Designing a minibinder against a bacterial Tox-URI2 domain protein

The target, a bacterial Tox-URI2 domain-containing protein, has this sequence: MKPHGNSHDNMDEHHLYEILDKQENDIFKYGVSGDPLKEDGTSPRAEKQIRFLNKAVGWLRYFGEVLLTGIKGRKTAEDIENQYIEEYRKKHGRKPRGNS

The starting binder, 88 residues long, is: DLWDIAQEMREEFFKLLKINPELAIEVLAEEVKEVAKKEKNPEKRENFLFFVKRKFKKILEYFLEKNKYSEEARKRLIKLFEKLMKEI

Modelled complex:
């Protein structure tokens, strides 16, 4: 039985993803996950959120993209996430709406 | 629901990609066309087309890179994808 995607042993590698908002032409959120990417390269963590968001609005407004893979360790992943959020904040004067 | 349909199409697309990328792209294009034709709301139809075109192109690019297709083969297959999706 493979380790669950959330286990420490399986989560040494992380990826950074973004969720985009087609209606506002804007980045809704940056996020990181230690869950393994699916075979097709998609992020289960991002897809779960996008499914929720799209079902809530009733159309395919939100979509995700994996930006970086192979990030070793949760702290490093969170530091990288914060760099992306900070760069967005410097450019737009606010954090992405999904990052508070 | 268009999300669930898109997810089913994604799974079928990737399954066929592992067998025959040209066929996978052709089958996907026909399926996208049929789904779009049934959606009467033009805003939902446009958003569906945008979503699937962008999403499936990323999946195709990832597959071709991971499986070490030559640059020539990758360009040819991406061009086929774009051609067929543009016709929808």

On the target, the site includes a charged loop running from K38 through E39 and D40 to T42, and a helix bearing E47, I50, R51 and K55. Loop residues W59 and L60 and strand residue F63 offer hydrophobic surface, with K22 and E65 nearby. The binder meets this site mainly with its first and third helices. All structures here are models, and all binding outcomes are predicted from them rather than measured.

The first step makes two replacements in the binder, K18->L and F50->G. K18, in the first helix, forms a salt bridge with target E39, while F50, in the third, rests against target K22 and F63. Computed binding goes down sharply. The model cannot place this binder reliably, so its contacts are unknown. Losing both a charge pair and an aromatic ring may be responsible, and glycine also tends to destabilize helices.

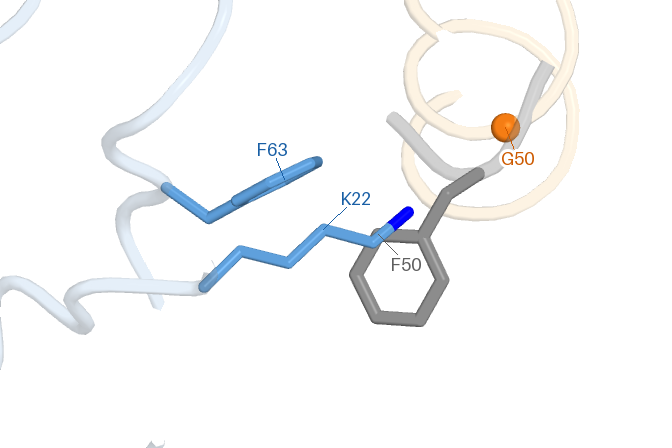
Binder F50->G beside target K22 and F63, with the old side chain in gray, the new in orange and target residues in blue. Dashes in these pictures mark polar contacts in a single prediction; some don't hold up in repeat predictions, and the text doesn't count them.

Returning to the starting binder, the next step pairs F14->Y with F50->R. F14, in the first helix, lies against target E39 and D40, and F50 covers target K22 and F63. The result is expected to be a weaker binder. Again the modeled position is too uncertain to give contacts, although arginine would plausibly put a positive charge near target K22.

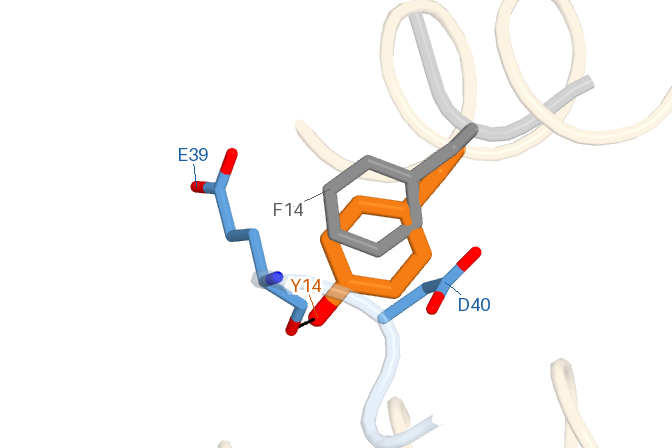
Binder F14->Y with target E39 and D40.

Next come Q7->M and F50->S. Binder Q7, in the first helix, only grazes target E47, and F50 again gives up its ring beside target K22 and F63. The pair is predicted to be harmful. M7 remains peripheral, while S50 hydrogen-bonds to target K22 but no longer reaches F63. A small polar contact probably cannot make up for the lost hydrophobic surface.

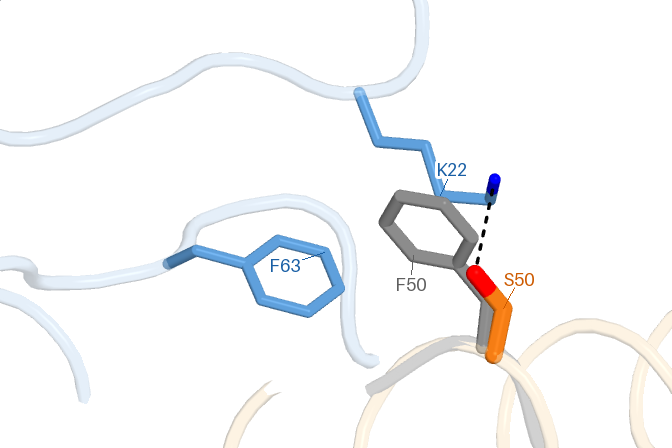
Binder F50->S with target K22 and F63.

Still on the starting binder, D1->N alters the N-terminal residue, which forms a salt bridge with target K55, and K58->R alters a third-helix residue lying along target E65. Computed binding goes down. R58 adds a salt bridge to E65, but the neutral N1 holds no lasting contact. The new charge pair may be worth less than the one surrendered.

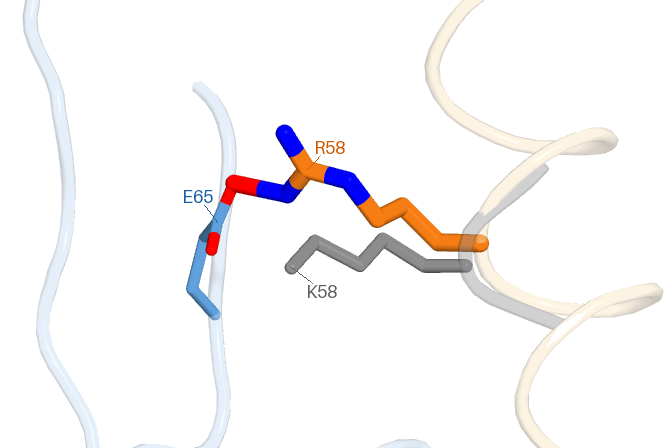
Binder K58->R with target E65.

The following step combines R10->L and F51->W. Binder R10, in the first helix, forms salt bridges with target D40 and E47, despite the like charge of target K38 nearby. Binder F51, in the third helix, sits against target L60 and F63. These replacements are expected to hurt. W51 keeps those contacts and adds a hydrogen bond to the backbone of target Y62, whereas L10 merely brushes D40. Removing a positive charge from this acidic patch is the likelier cost.

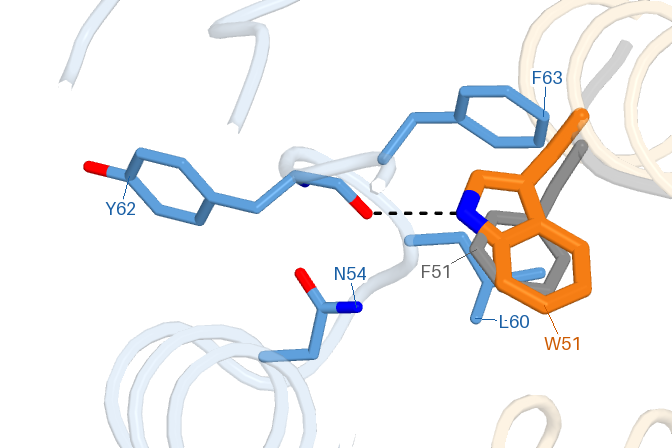
Binder F51->W with target N54, L60, Y62 and F63.

Now F50->M accompanies Y62->H. Binder F50 touches target K22 and F63, and binder Y62, further along the third helix, leans on target D40 and G41. A weaker binder is expected. H62 retains its neighbors and gains a hydrogen bond to the backbone of target E39, but M50 reaches only K22. As with serine, losing F63 may be what matters.

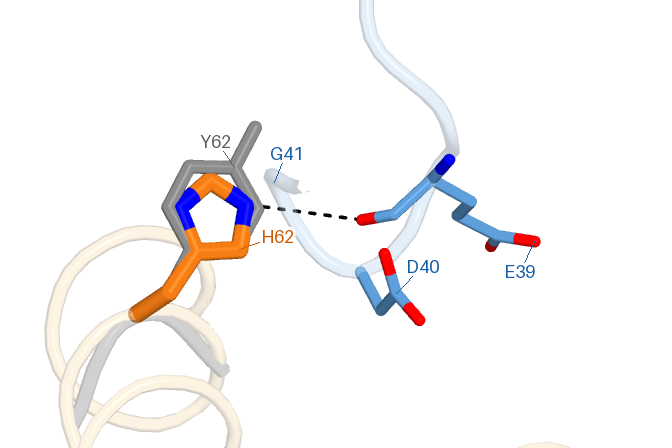
Binder Y62->H with target E39, D40 and G41.

Another step tries W3->Y and I59->V. Binder W3, early in the first helix, nestles against target I50, R51 and L60, while I59, in the third, contacts target D40 and T42. Computed binding goes up, making this the best design so far, and both replacements carry forward. Y3 keeps the old contacts and hydrogen-bonds to both the side chain and backbone of target E47. The shorter V59 nearly loses touch with the target. Tyrosine's ability to combine ring contact with polar bonding is the more likely benefit, though neither change is tested alone.

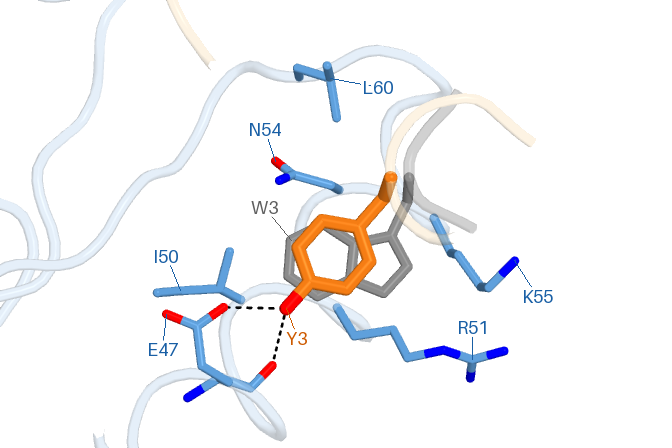
Binder W3->Y with target E47, I50, R51, N54, K55 and L60.

On that design, N47->E joins F50->Y. Binder N47, in the third helix, now touches target W59 and L60 and hydrogen-bonds to the L60 backbone, while F50 still meets target K22 and F63. The combination is predicted to be very harmful. Y50 preserves the ring's contacts, but the binder's new E47 keeps only W59. Glutamate cannot donate a hydrogen bond as asparagine does, which may explain part of the drop, though tyrosine's added hydroxyl could also contribute.

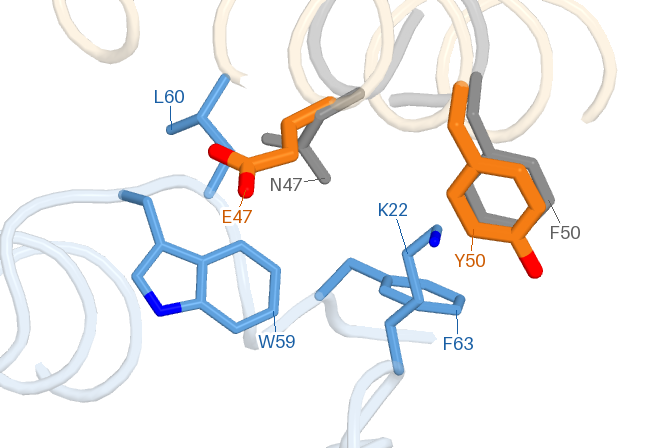
Binder N47->E and F50->Y with target K22, W59, L60 and F63.

Two first-helix replacements follow, E11->D and F14->N. Binder E11 is in faint contact with target K38, and F14 covers target E39 and D40. Computed binding falls below that of the best design so far. D11 makes no persistent contact, and N14 touches and hydrogen-bonds to D40 while losing E39. Even a charged loop may favor a broad ring lying across it over a small polar partner.

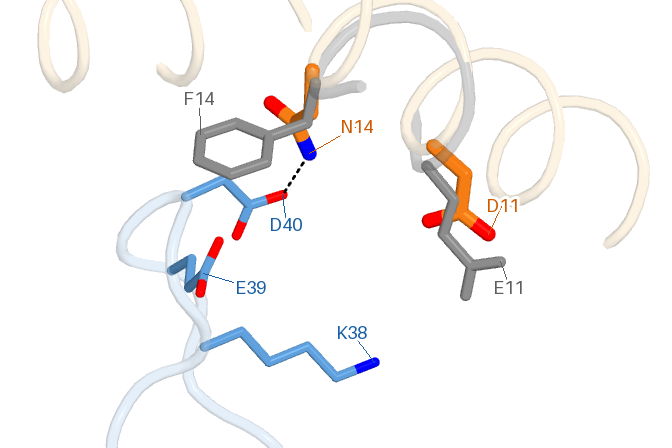
Binder F14->N and E11->D with target K38, E39 and D40.

The next replacements, L2->Q and Q7->T, also lie in the first helix. In the best design so far, binder L2 only skims target L60, and Q7 skims target E47. This step is predicted to be helpful, and both are kept. Q2 settles against L60, while T7 has no regular partner. Elsewhere, binder K44 meets target W59, and binder N47 shifts from target L60 to hydrogen-bond with K22. The gain may come from a small adjustment in overall fit, but the contacts do not clearly explain it.

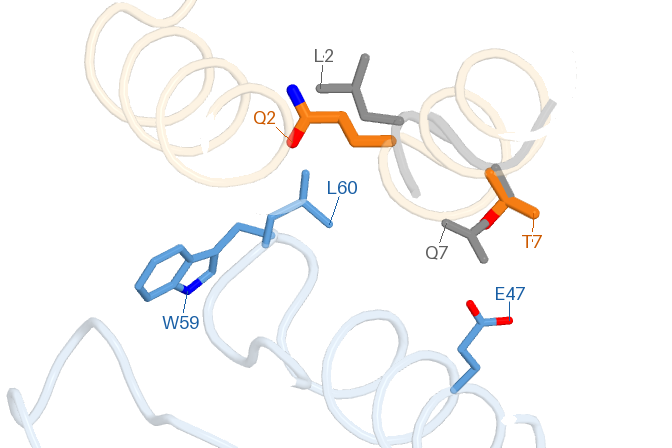
Binder L2->Q and Q7->T with target E47, W59 and L60.

In the third helix, F50->L is now paired with K55->R. Binder F50 lies against target K22 and F63, and binder K55 at this point hydrogen-bonds to the backbone of target G64. The change is expected to hurt. R55 forms a salt bridge with target E47 and touches F63, but L50 has only a glancing contact with K22, and binder N47 loses that residue too. Hydrophobicity alone seems insufficient at position 50, where the ring's shape and reach probably count.

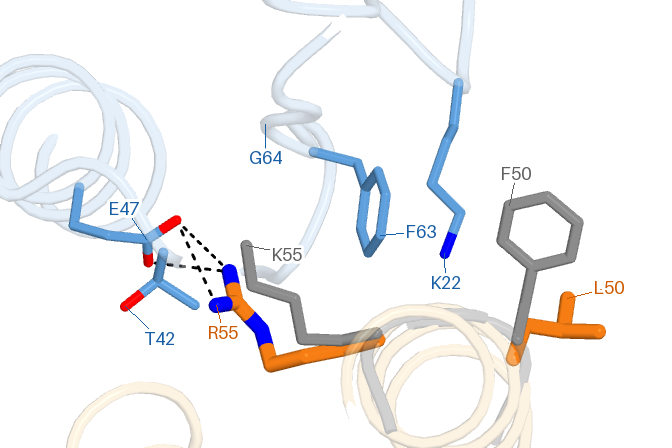
Binder K55->R and F50->L with target K22, T42, E47, F63 and G64.

The step after that exchanges two binder arginines, through R10->K and R54->F. R10 pairs with target D40 and E47 and touches T42, while R54, in the third helix, forms a salt bridge with target E65. The result is expected to be a stronger binder and becomes the best design so far. K10, still near target K38, gives up E47 but keeps the D40 salt bridge and hydrogen-bonds to T42. F54 lies against target F63 and E65, and binder K58 takes over the salt bridge to E65. The binder thus probably gains aromatic contact while still satisfying that charge.

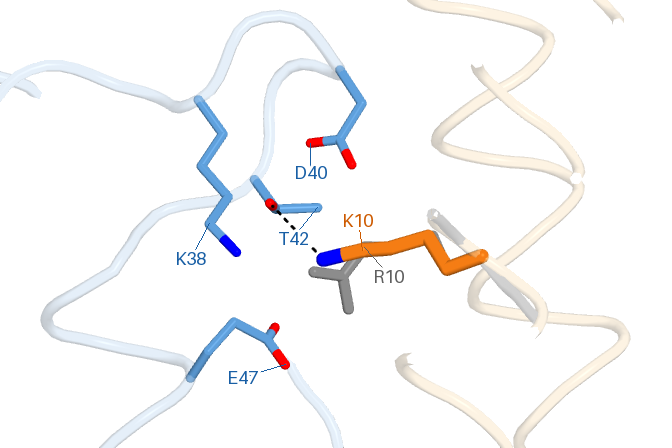
Binder R10->K with target K38, D40, T42 and E47.

From there, E31->A is combined with F54->R. Binder E31, in the second helix, has no consistent target contact, whereas F54 rests on target F63 and E65. Computed binding goes down. A31 is likewise out of contact, and the restored R54 touches F63 and pairs with E65. Because position 31 is away from the interface, this suggests that phenylalanine suits position 54 better than arginine, although an indirect effect of alanine remains possible.

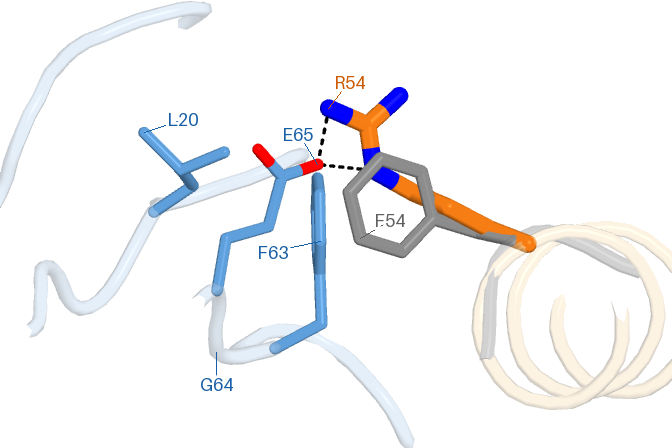
Binder F54->R with target L20, F63, G64 and E65.

Next, D1->E accompanies K10->L. Binder D1 by now only brushes target K55, while K10 bonds to target D40 and T42. A much weaker binder is expected. E1 finds no stable partner, and L10 is left just grazing D40, with neither salt bridge nor hydrogen bond. This echoes the earlier leucine here and suggests that position 10 needs a positive, hydrogen-bonding side chain.

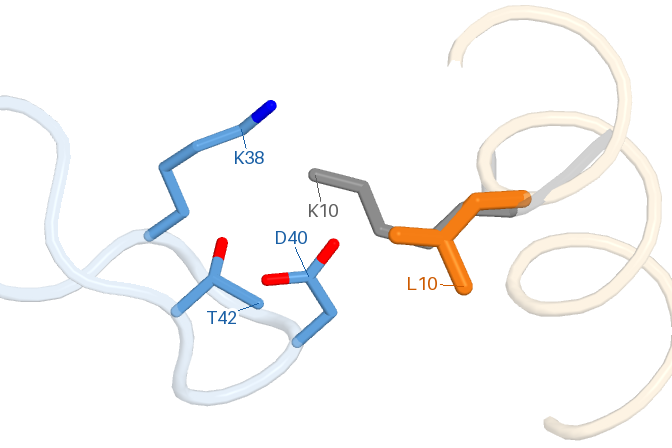
Binder K10->L with target K38, D40 and T42.

At the interface's edges, D1->A and K66->E replace binder residues that lightly touch target K55 and E39, respectively. K66 belongs to the third helix. The step is predicted to be harmful. Neither new residue maintains a contact, so the contacts explain little. Longer-range electrostatics may matter, since an acid is removed near a target lysine and another is introduced near the target's acidic loop.

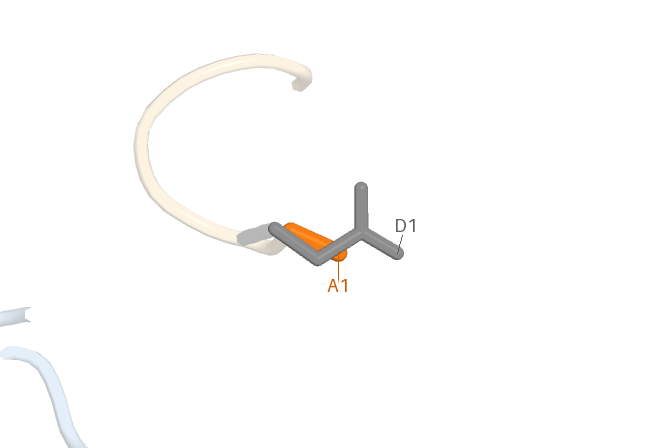
Binder D1->A, with no target residue near enough to be drawn.

A further step brings F14->Q and K18->H to the best design so far. Binder F14 spans target E39 and D40, and K18 forms a salt bridge with E39. Computed binding drops steeply. Q14 touches only D40, the shorter and mostly neutral H18 has no steady partner, and binder K10 loses its hydrogen bond to target T42. Releasing E39 from both positions probably loosens the hold on the whole loop.

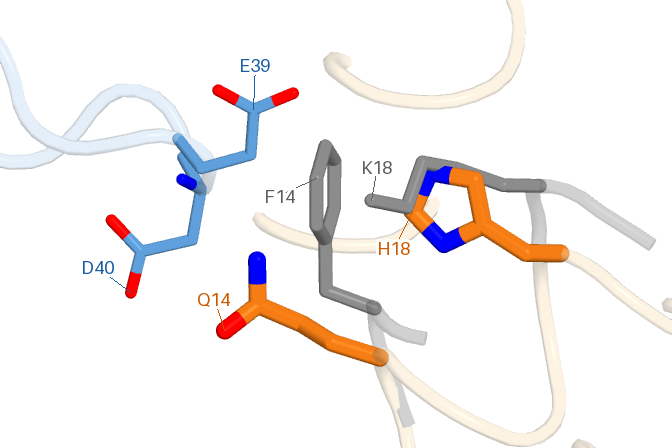
Binder F14->Q and K18->H with target E39 and D40.

The best design overall carries L2->Q, W3->Y, Q7->T, R10->K, R54->F and I59->V. It is expected to be a much stronger binder than the start, and its interface is modeled with confidence. Its sequence is: DQYDIATEMKEEFFKLLKINPELAIEVLAEEVKEVAKKEKNPEKRENFLFFVKFKFKKVLEYFLEKNKYSEEARKRLIKLFEKLMKEI

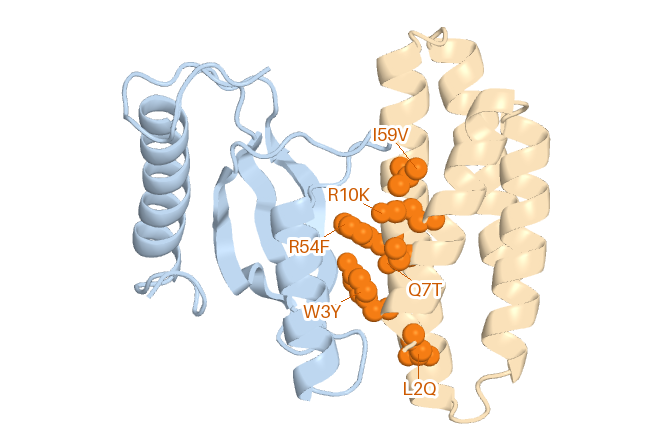
The whole final complex, with the target in pale blue, the binder in pale orange and side chains that differ from the start as orange spheres.

Since replacements came in pairs, the lessons for individual positions are inferences. The predictions favor binder phenylalanines at 50, 51 and 54 around target F63, and tyrosine at 3, where it can touch target I50, R51 and L60 while bonding to E47. Facing the target's acidic loop, they favor lysines at binder positions 10 and 18, with F14 and Y62 lying across it. Binder N47 supplies a hydrogen bond to target K22, and Q2 rests on target L60. Binder D4, E11, K55 and K58 complete the charge pairing with target R51 and K55, K38, E47 and E65, respectively.

The predictions argue against removing the positive charges at binder positions 10 and 18, introducing acids at 47 or 66, or trading the rings at 14 and 50 for smaller or more flexible side chains. In these models, an extra hydrogen bond seldom appears to repay a lost aromatic contact or salt bridge.